The target is a DUF2141 domain-containing protein from an unclassified Ignavibacteriota bacterium; the binder is a small helical protein of 94 residues.

Target sequence: MIKIIVMTMLLLTTASSKHTLTVEVENVDPGKGTVYLAFYDNKDDFLDHDNTTFFKAVKADSKVLKVTIPNVKKGWWAMAVLQDENGNKKMDYNFFGAPKENFGFSNNPRIFMAEPSYDECKFYLQSDTTIKVDID

Starting binder sequence: SKRDERMVEEAVKIFKETLEKIEKEEEKTKKNPAMEQIKLILKGVVEDPEPNKKQVIFSFMQLSRILKKNPDNKDVVKILDDIFKETEEKIMKI

Folding the sequences together gives this model.
Amino acid sequence: MIKIIVMTMLLLTTASSKHTLTVEVENVDPGKGTVYLAFYDNKDDFLDHDNTTFFKAVKADSKVLKVTIPNVKKGWWAMAVLQDENGNKKMDYNFFGAPKENFGFSNNPRIFMAEPSYDECKFYLQSDTTIKVDID
Amino acid sequence: SKRDERMVEEAVKIFKETLEKIEKEEEKTKKNPAMEQIKLILKGVVEDPEPNKKQVIFSFMQLSRILKKNPDNKDVVKILDDIFKETEEKIMKI
């Protein structure tokens, strides 16, 4: 009885709390600027440029980009992607104008008249994971 | 696609009509910052010689954010609710 409880508790304490997240960004326009990825680990900060948990910027050098991010904590995440062709923008939905650049969100929600919610975009990271995000 | 092209065409018509309404009302009242933001967003699509679906969708997301940030501005609420209602009636059926 006691040995079984200790083994169960040891198994719970040995589970990794950090994992590798790979994002495959699909339908990039190759050769056109920079692809920004913005990550959010909580609902209240979702799509708030000033409170992004972390971000990545990678060259738009192929139609599909594999962005490998080590040491991402276990838990709920959501993310957004923007291809900035001119290098004069960031992932900031407060920018006014009508950009033609590709953008997308985790889980590829249908978007028409409102920003997607965190709940529509969230995914649970509990092991090394690959997600696909379509920015067409 | 031809469906996307029709959606974009209808959105441009709605945005152009809305710009005309805003400009007419501003002849009668003081301008405000939220309405200036709305005009910039609408003009970005209306004045583009080759508008596309991504611009239209992005514009709706920006307008939705302005509505959420200005719940007590009756002029903003009125104009944006009218845009979204007309969009549902004309575009969501395409």

The starting design lays two helices over a largely greasy patch of the target. Helix 3 does most of the work: F58 rests on target Y93, P99 and F103, M61 on target F103, F105, I111 and E115, and F60 on target M113. Helix 4 adds F84, T87 and E88 against target M113, with I91 and M92 on target F112. Charges frame the patch: D48 pairs with target K100, K54 with target D136, and R65 with target E115.

The structures and the binding effects below are all computed, best read as reasonable estimates from a structure prediction model; nobody has measured them. Each design is compared with the reference, the best design so far.

Problem: E88, on helix 4, lies against target M113. If we introduced E88->K, should we expect the binder to improve?

Solution: No, expect no meaningful change; the prediction puts it level with the reference, which stays as it is. K88 still rests on target M113. Probably the reversed charge matters little because methionine carries no charge to answer it.

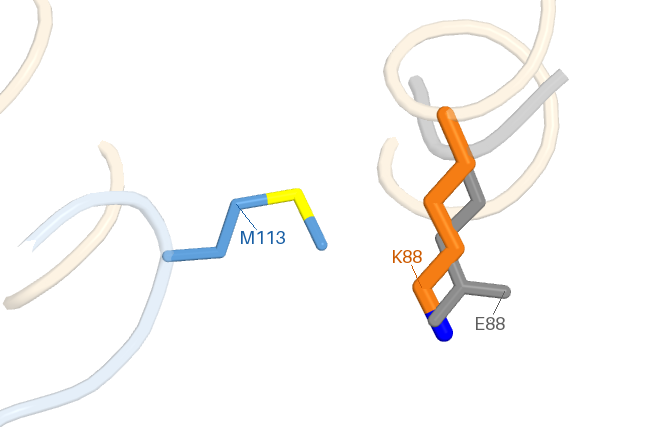
Close-up of E88->K beside target M113, with the old side chain in gray, the new one in orange and the target in blue. Throughout, dashed lines are the polar contacts of just the one model drawn; the text goes by what most predictions agree on, which may be fewer bonds.

Problem: V45, on helix 2, only grazes target A98; R65, on helix 3, forms a salt bridge with target E115; F84, on helix 4, covers target M113. How should the V45->I + R65->Q + F84->L variant be ranked against the running best in binding the target?

Solution: Below the reference, by prediction, so none of the three is kept. I45 still only grazes A98 and L84 still covers M113, but Q65 now leans on target Y93 instead of pairing with E115. Glutamine is neutral and cannot replace that salt bridge, a likely part of the decline, though the three substitutions are not separated.

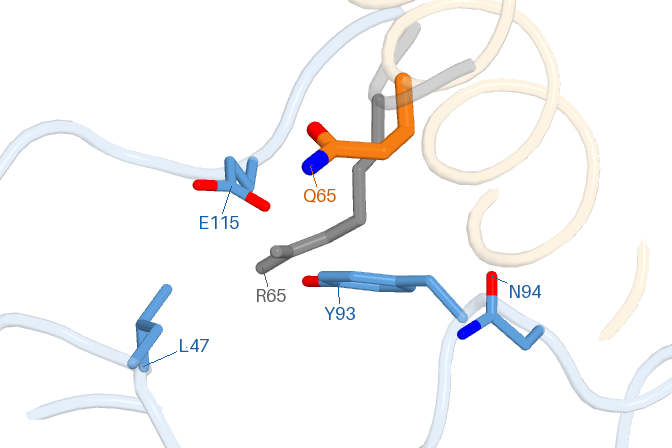
Close-up of R65->Q, with target L47, Y93, N94 and E115.

Problem: V45 has its slight touch on target A98. Q55, on helix 3, hydrogen-bonds to the backbone of target A98 and lies over A98 and K100. F58 rests on target Y93, P99 and F103. Can the V45->F + Q55->T + F58->L variant out-bind the running best?

Solution: No, it is predicted to fall short, and the reference stands. F45 finds no lasting partner on the target, T55 keeps only a faint touch on K100, and L58 keeps F103 alone. F84 also loses target M113. The shorter side chains at 55 and 58 plausibly reach less of the target, but the result belongs to the trio, not to any one member.

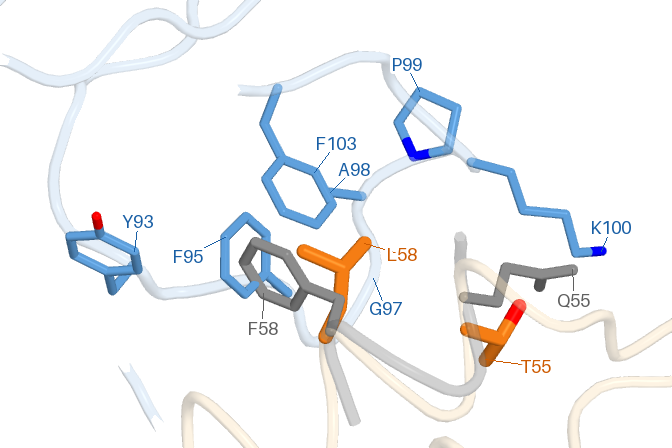
Close-up of F58->L and Q55->T, with target Y93, F95, G97, A98, P99, K100 and F103.

Problem: M61 sits among target F103, F105, I111 and E115, F84 covers target M113, and M92 touches target F112. Which direction does binding move with M61->F + F84->Y + M92->K?

Solution: Upward, according to the prediction, and all three substitutions enter the new reference. F61 keeps every contact of M61 and adds target A114. Y84 stays on M113 and also hydrogen-bonds to its backbone, while K92 lets go of F112. Elsewhere R65 gains target Y93 and S64 loses A114. The broad aromatic ring at 61 and the added hydroxyl at 84 are plausible contributors, but no single change can claim the gain.

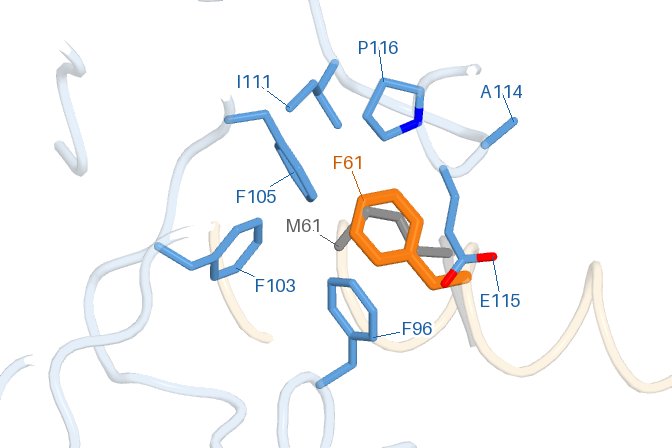
Close-up of M61->F, with target F96, F103, F105, I111, A114, E115 and P116.

Problem: Q62, on helix 3, barely meets target Y93. R65 now hydrogen-bonds to the backbone of target L47, leans on Y93 and pairs with E115. E88 lies on target M113. What does Q62->Y + R65->I + E88->N do to binding?

Solution: It weakens binding, the model predicts, and the reference is unchanged. Y62 settles on Y93 and N88 stays on M113, but I65 holds nothing on the target steadily. K54 also loses its hydrogen bond to the backbone of target F103; K53 picks up target F112 as T87 drops it. Isoleucine has neither charge nor hydrogen-bonding groups in its side chain, so losing the arginine probably hurts, although the test does not isolate it.

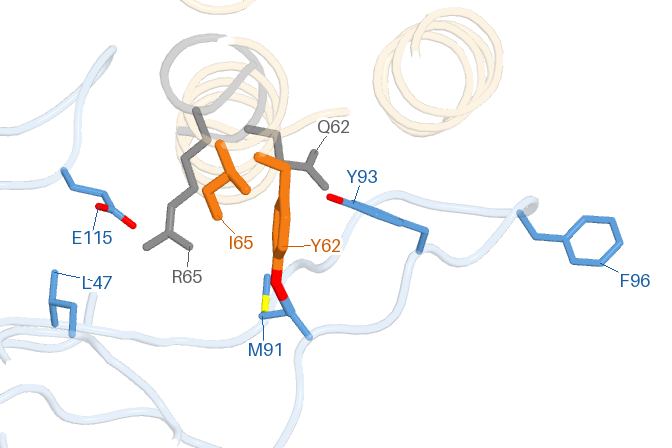
Close-up of Q62->Y and R65->I, with target L47, M91, Y93, F96 and E115.

Problem: E23, on helix 1, has no steady contact with the target. If we introduced E23->K, should we expect the binder to improve?

Solution: No, expect no meaningful change; the two designs are predicted to tie, and E23 stays. K23 is equally far from any partner. T87 loses its contact with target F112 in this model, with no visible effect on the ranking. A charge swap away from the interface plausibly has little to act on.

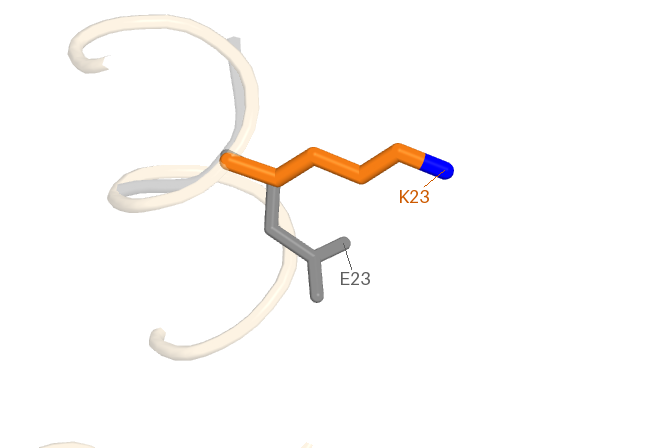
Close-up of E23->K, where no target residue is near enough to be drawn.

Problem: F60, on helix 3, now covers both target F112 and M113. How should the F60->I variant be ranked against the running best in binding the target?

Solution: Far below the reference, by prediction, so F60 stays. I60 holds M113 but loses F112, and Y84 and T87 on helix 4 lose M113 and F112 respectively. New contacts appear from I41 to target F96, F61 to P116 and R65 to L47, yet they do not rescue the design. Isoleucine is smaller and has no aromatic ring, so it likely fills this spot poorly.

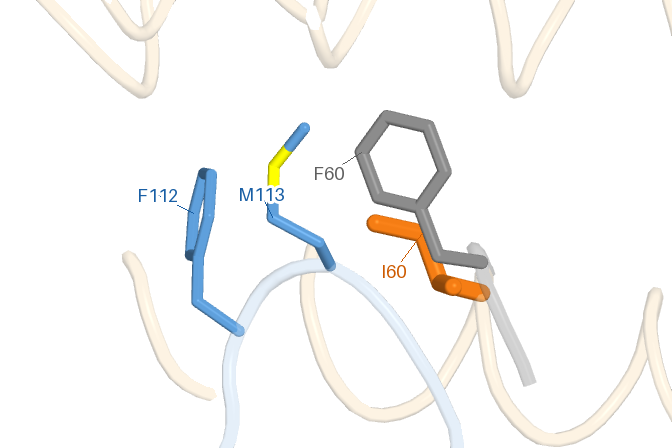
Close-up of F60->I, with target F112 and M113.

Problem: The same F60, still on target F112 and M113, can also be exchanged for a larger aromatic residue. Can the F60->W variant out-bind the running best?

Solution: No, it is predicted to tie, and F60 is retained. W60 keeps both F112 and M113. Around it, N52 hydrogen-bonds to the backbone of target K100, K54 meets E101 and K92 meets F112, while M7 and I57 lose F112. A large, mostly greasy aromatic ring seems able to stand in for phenylalanine here, without a predicted advantage.

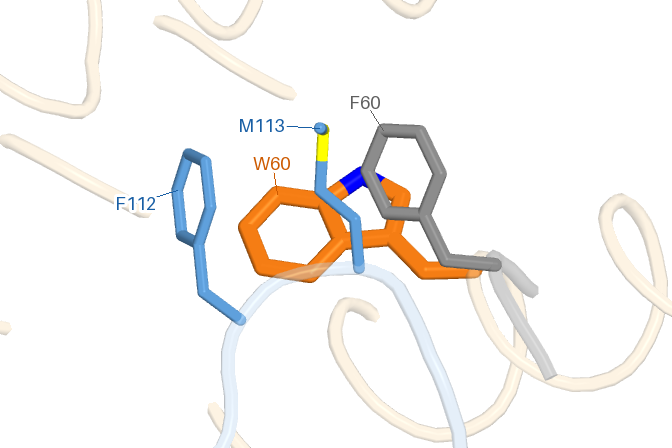
Close-up of F60->W, with target F112 and M113.

Problem: K54, on helix 3, lies along target K100 and F103 and hydrogen-bonds to the backbones of F103 and D136. F58 now has only weak touches on target Y93, F95 and G97, and T87 rests on F112 and M113. Which direction does binding move with K54->F + F58->W + T87->I?

Solution: Downward, in the prediction, and the reference keeps its residues. F54 spreads over target E101, N102, F103, I135 and D136, W58 reaches M91, Y93, A98 and P99, and I87 keeps its two partners. So more greasy contact does not mean a better ranking. Phenylalanine cannot make the lysine's side-chain hydrogen bonds, which may be part of the cost, but the blame cannot be divided among the three.

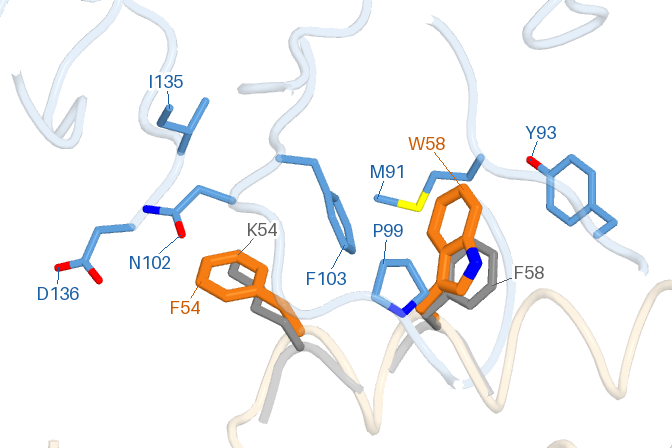
Close-up of K54->F and F58->W, with target M91, Y93, P99, N102, F103, I135 and D136.

Problem: F58 has its weak touches on target Y93, F95 and G97. R65 binds the backbone of L47, leans on Y93 and pairs with E115. Y84 covers M113 and hydrogen-bonds to its backbone. What does F58->W + R65->N + Y84->F do to binding?

Solution: It weakens binding, by prediction, and nothing is carried forward. W58 gains target L82, Y93, P99 and F103, but N65 only skims Y93, and F84 keeps M113 without the hydrogen bond. M7 loses F112 too. Shorter, neutral asparagine cannot form the salt bridge, and phenylalanine has no hydroxyl; both losses are reasonable suspects, neither proven alone.

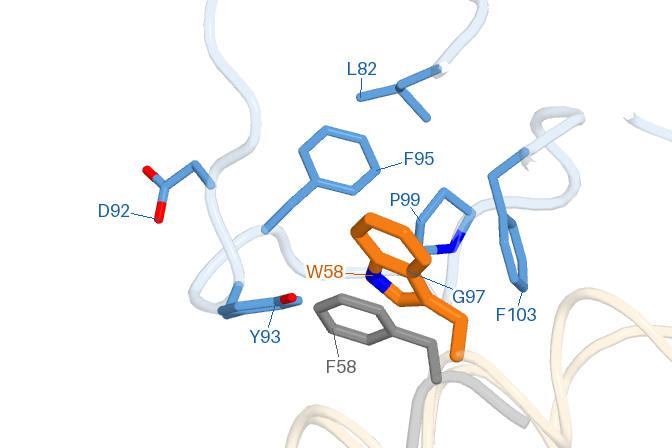
Close-up of F58->W, with target L82, D92, Y93, F95, G97, P99 and F103.

Problem: E36, on helix 2, makes no steady contact with the target. If we introduced E36->Q, should we expect the binder to improve?

Solution: Yes, improvement is expected in the model's ranking, and Q36 joins the reference. Yet Q36 touches the target no more than E36 does. The only shifts are that K53 gains target F112 while T87 loses it. The contacts do not explain this gain.

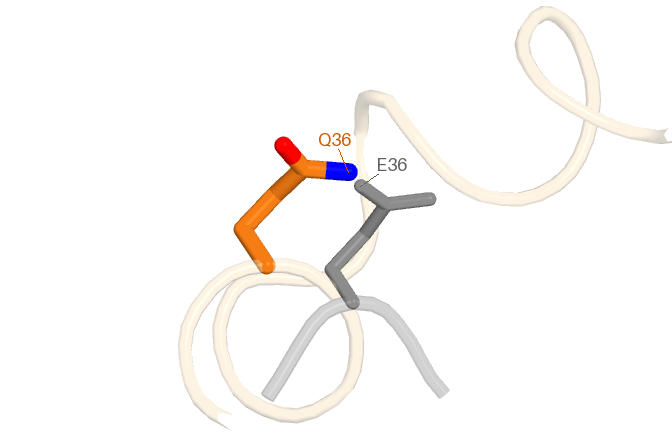
Close-up of E36->Q, where no target residue is near enough to be drawn.

Problem: F60 still covers target F112 and M113. How should the F60->Y variant, which adds a hydroxyl to the ring, be ranked against the running best in binding the target?

Solution: Below the reference, the prediction says, so F60 remains. Y60 keeps M113 but loses F112, and M7, K53 and V56 lose F112 as well. New polar contacts, from N52 to the backbone of target K100 and from K54 to the backbone of I135, do not make up for it. The added polar group probably suits this greasy spot poorly.

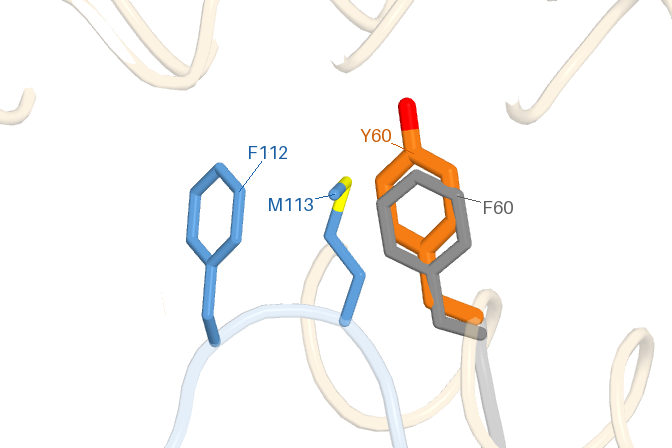
Close-up of F60->Y, with target F112 and M113.

Problem: F60, with its grip on target F112 and M113, can also give way to a smaller, more polar ring. Can the F60->H variant out-bind the running best?

Solution: No, it is predicted to fall far short, and F60 stays. H60 touches M113 only, and K53, V56 and I57 also lose target F112. K54 gains a hydrogen bond to the backbone of I135, which is not enough. Histidine is aromatic but polar and smaller than phenylalanine, so a ring alone seems insufficient here.

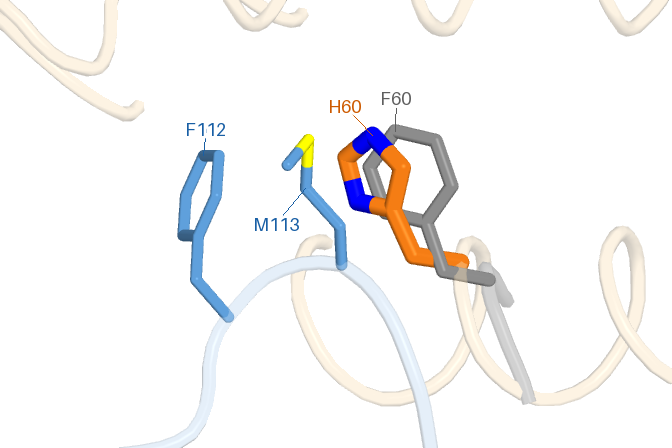
Close-up of F60->H, with target F112 and M113.

Problem: F58 in the current reference rests on target Y93, A98 and P99. Which direction does binding move with F58->L, made alone?

Solution: Upward, by prediction, and L58 enters the reference. It rests on target F96 and P99, giving up Y93 and A98, while K54 gains a hydrogen bond to the backbone of I135. A smaller greasy side chain may suit this spot better now. The same substitution sits in an earlier trio that ranks lower, but there it comes with two other changes and an older reference.

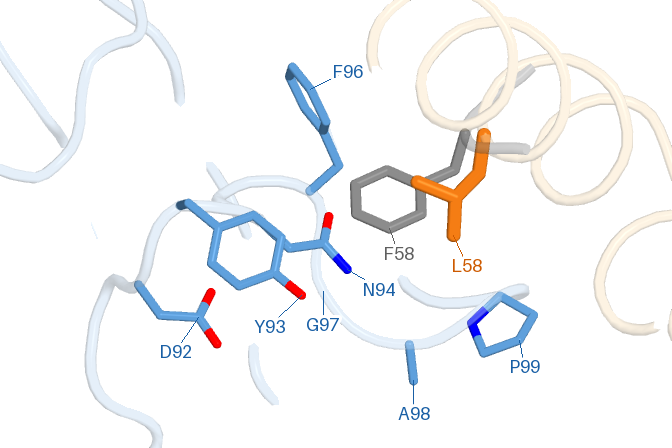
Close-up of F58->L, with target D92, Y93, N94, F96, G97, A98 and P99.

Problem: Q37, on helix 2, has no steady contact with the target. What does Q37->E do to binding?

Solution: Nothing notable; binding is predicted to hold steady, and Q37 stays. E37 makes no steady contact either, so the added negative charge probably has no close target partner to help or disturb.

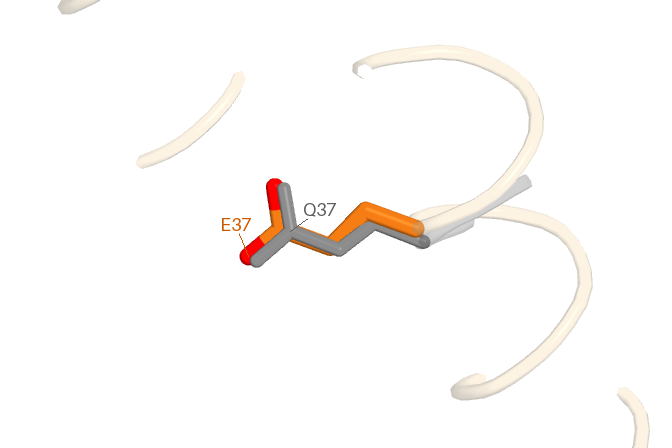
Close-up of Q37->E, where no target residue is near enough to be drawn.

Problem: V8, on helix 1, brushes target F112 at the edge of the interface. If we introduced V8->T, should we expect the binder to improve?

Solution: No, expect no meaningful change in the prediction; V8 is kept. T8 brushes F112 just as lightly. The two side chains are similar in size, and such a marginal contact likely gives the extra polarity little influence.

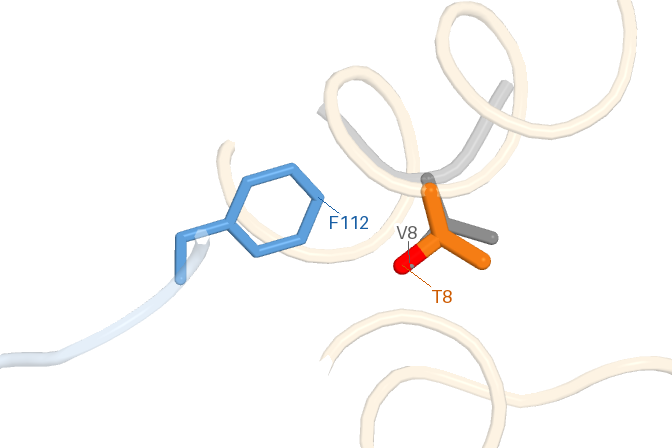
Close-up of V8->T, with target F112.

Problem: D82, on helix 4, has no steady target contact. How should the D82->K variant be ranked against the running best in binding the target?

Solution: Level with the reference, by prediction, so D82 stays. K82 finds no steady partner on the target. Even a full reversal of charge appears to matter little at this distance.

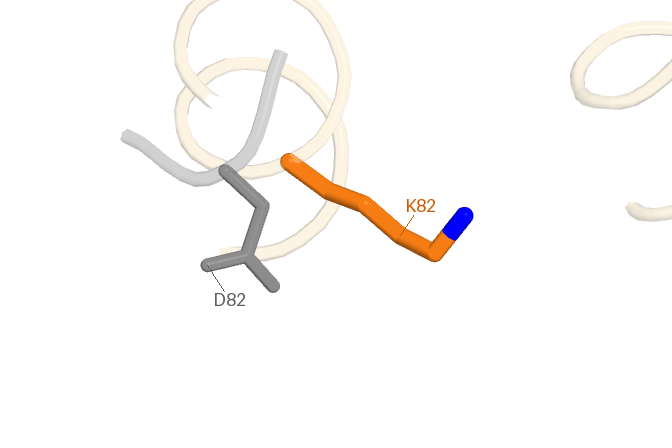
Close-up of D82->K, where no target residue is near enough to be drawn.

Problem: E88 still lies on target M113, now in a reference with different neighbors. Can the E88->K variant out-bind the running best?

Solution: No, it is predicted to tie, and E88 is kept. K88 rests on M113 as before. The result matches the same swap in the starting design, which fits the idea that the contact depends little on the sign of the charge.

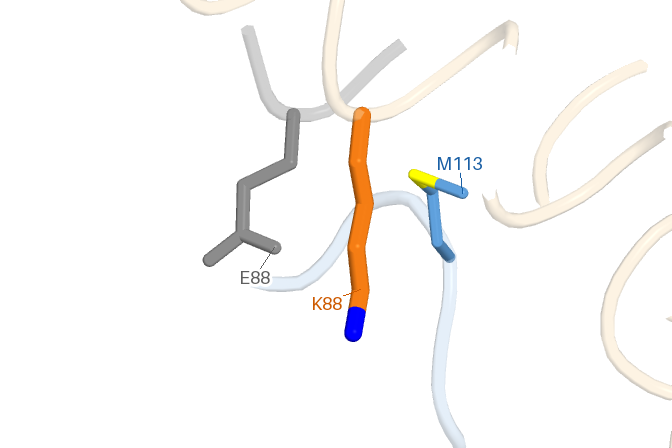
Close-up of E88->K, with target M113.

The overall best is therefore the reference carrying M61->F + F84->Y + M92->K + E36->Q + F58->L. It is predicted to bind far better than the starting design, and the model is confident of its interface.

Best binder sequence: SKRDERMVEEAVKIFKETLEKIEKEEEKTKKNPAMQQIKLILKGVVEDPEPNKKQVILSFFQLSRILKKNPDNKDVVKILDDIYKETEEKIKKI

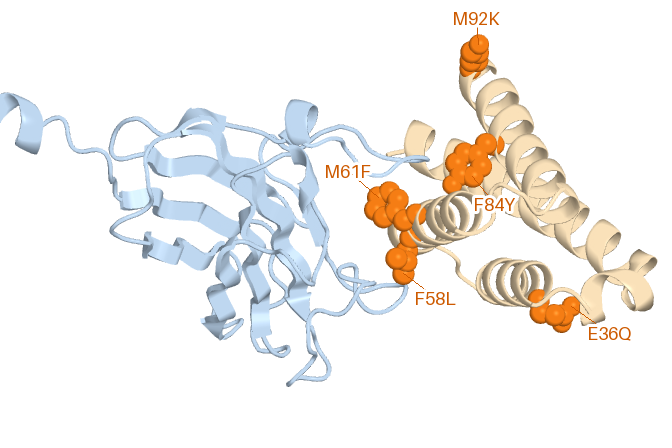
The whole complex, with the target in pale blue, the binder in pale orange and the side chains that differ from the start as orange spheres.

Problem: What does this target want from a binder?

Solution: The predictions favor a greasy core on helix 3, framed by a few well-placed polar contacts. Position 60 is the clearest case, since every substitution there is tested alone: it wants a large, mostly greasy aromatic residue facing target F112 and M113. Phenylalanine and tryptophan rank level, tyrosine lower, and histidine and isoleucine far lower.

Position 58 favors leucine over phenylalanine against target F96 and P99, at least in the later reference; tryptophan appears only in declining combinations. At 61, phenylalanine among target F96, F103, F105, A114 and E115 looks suitable, but it arrives together with two other changes.

Around the core, arginine at 65 is worth keeping for target E115 and the backbone of L47. Glutamine, isoleucine and asparagine there all come with declines, though always in company. Tyrosine at 84, bonding to the backbone of target M113, and lysine at 54, reaching the backbones of F103, I135 and D136, deserve the same cautious respect. D48 also keeps its salt bridge with target K100, but no substitution tests it.

Position 88 tolerates either charge against M113. Away from the interface, the swaps at 23, 37 and 82 change little, while E36->Q helps for reasons the contacts do not show. What to avoid is small or polar replacements at 60, giving up the charge at 65, and assuming that more contact always means better predicted binding.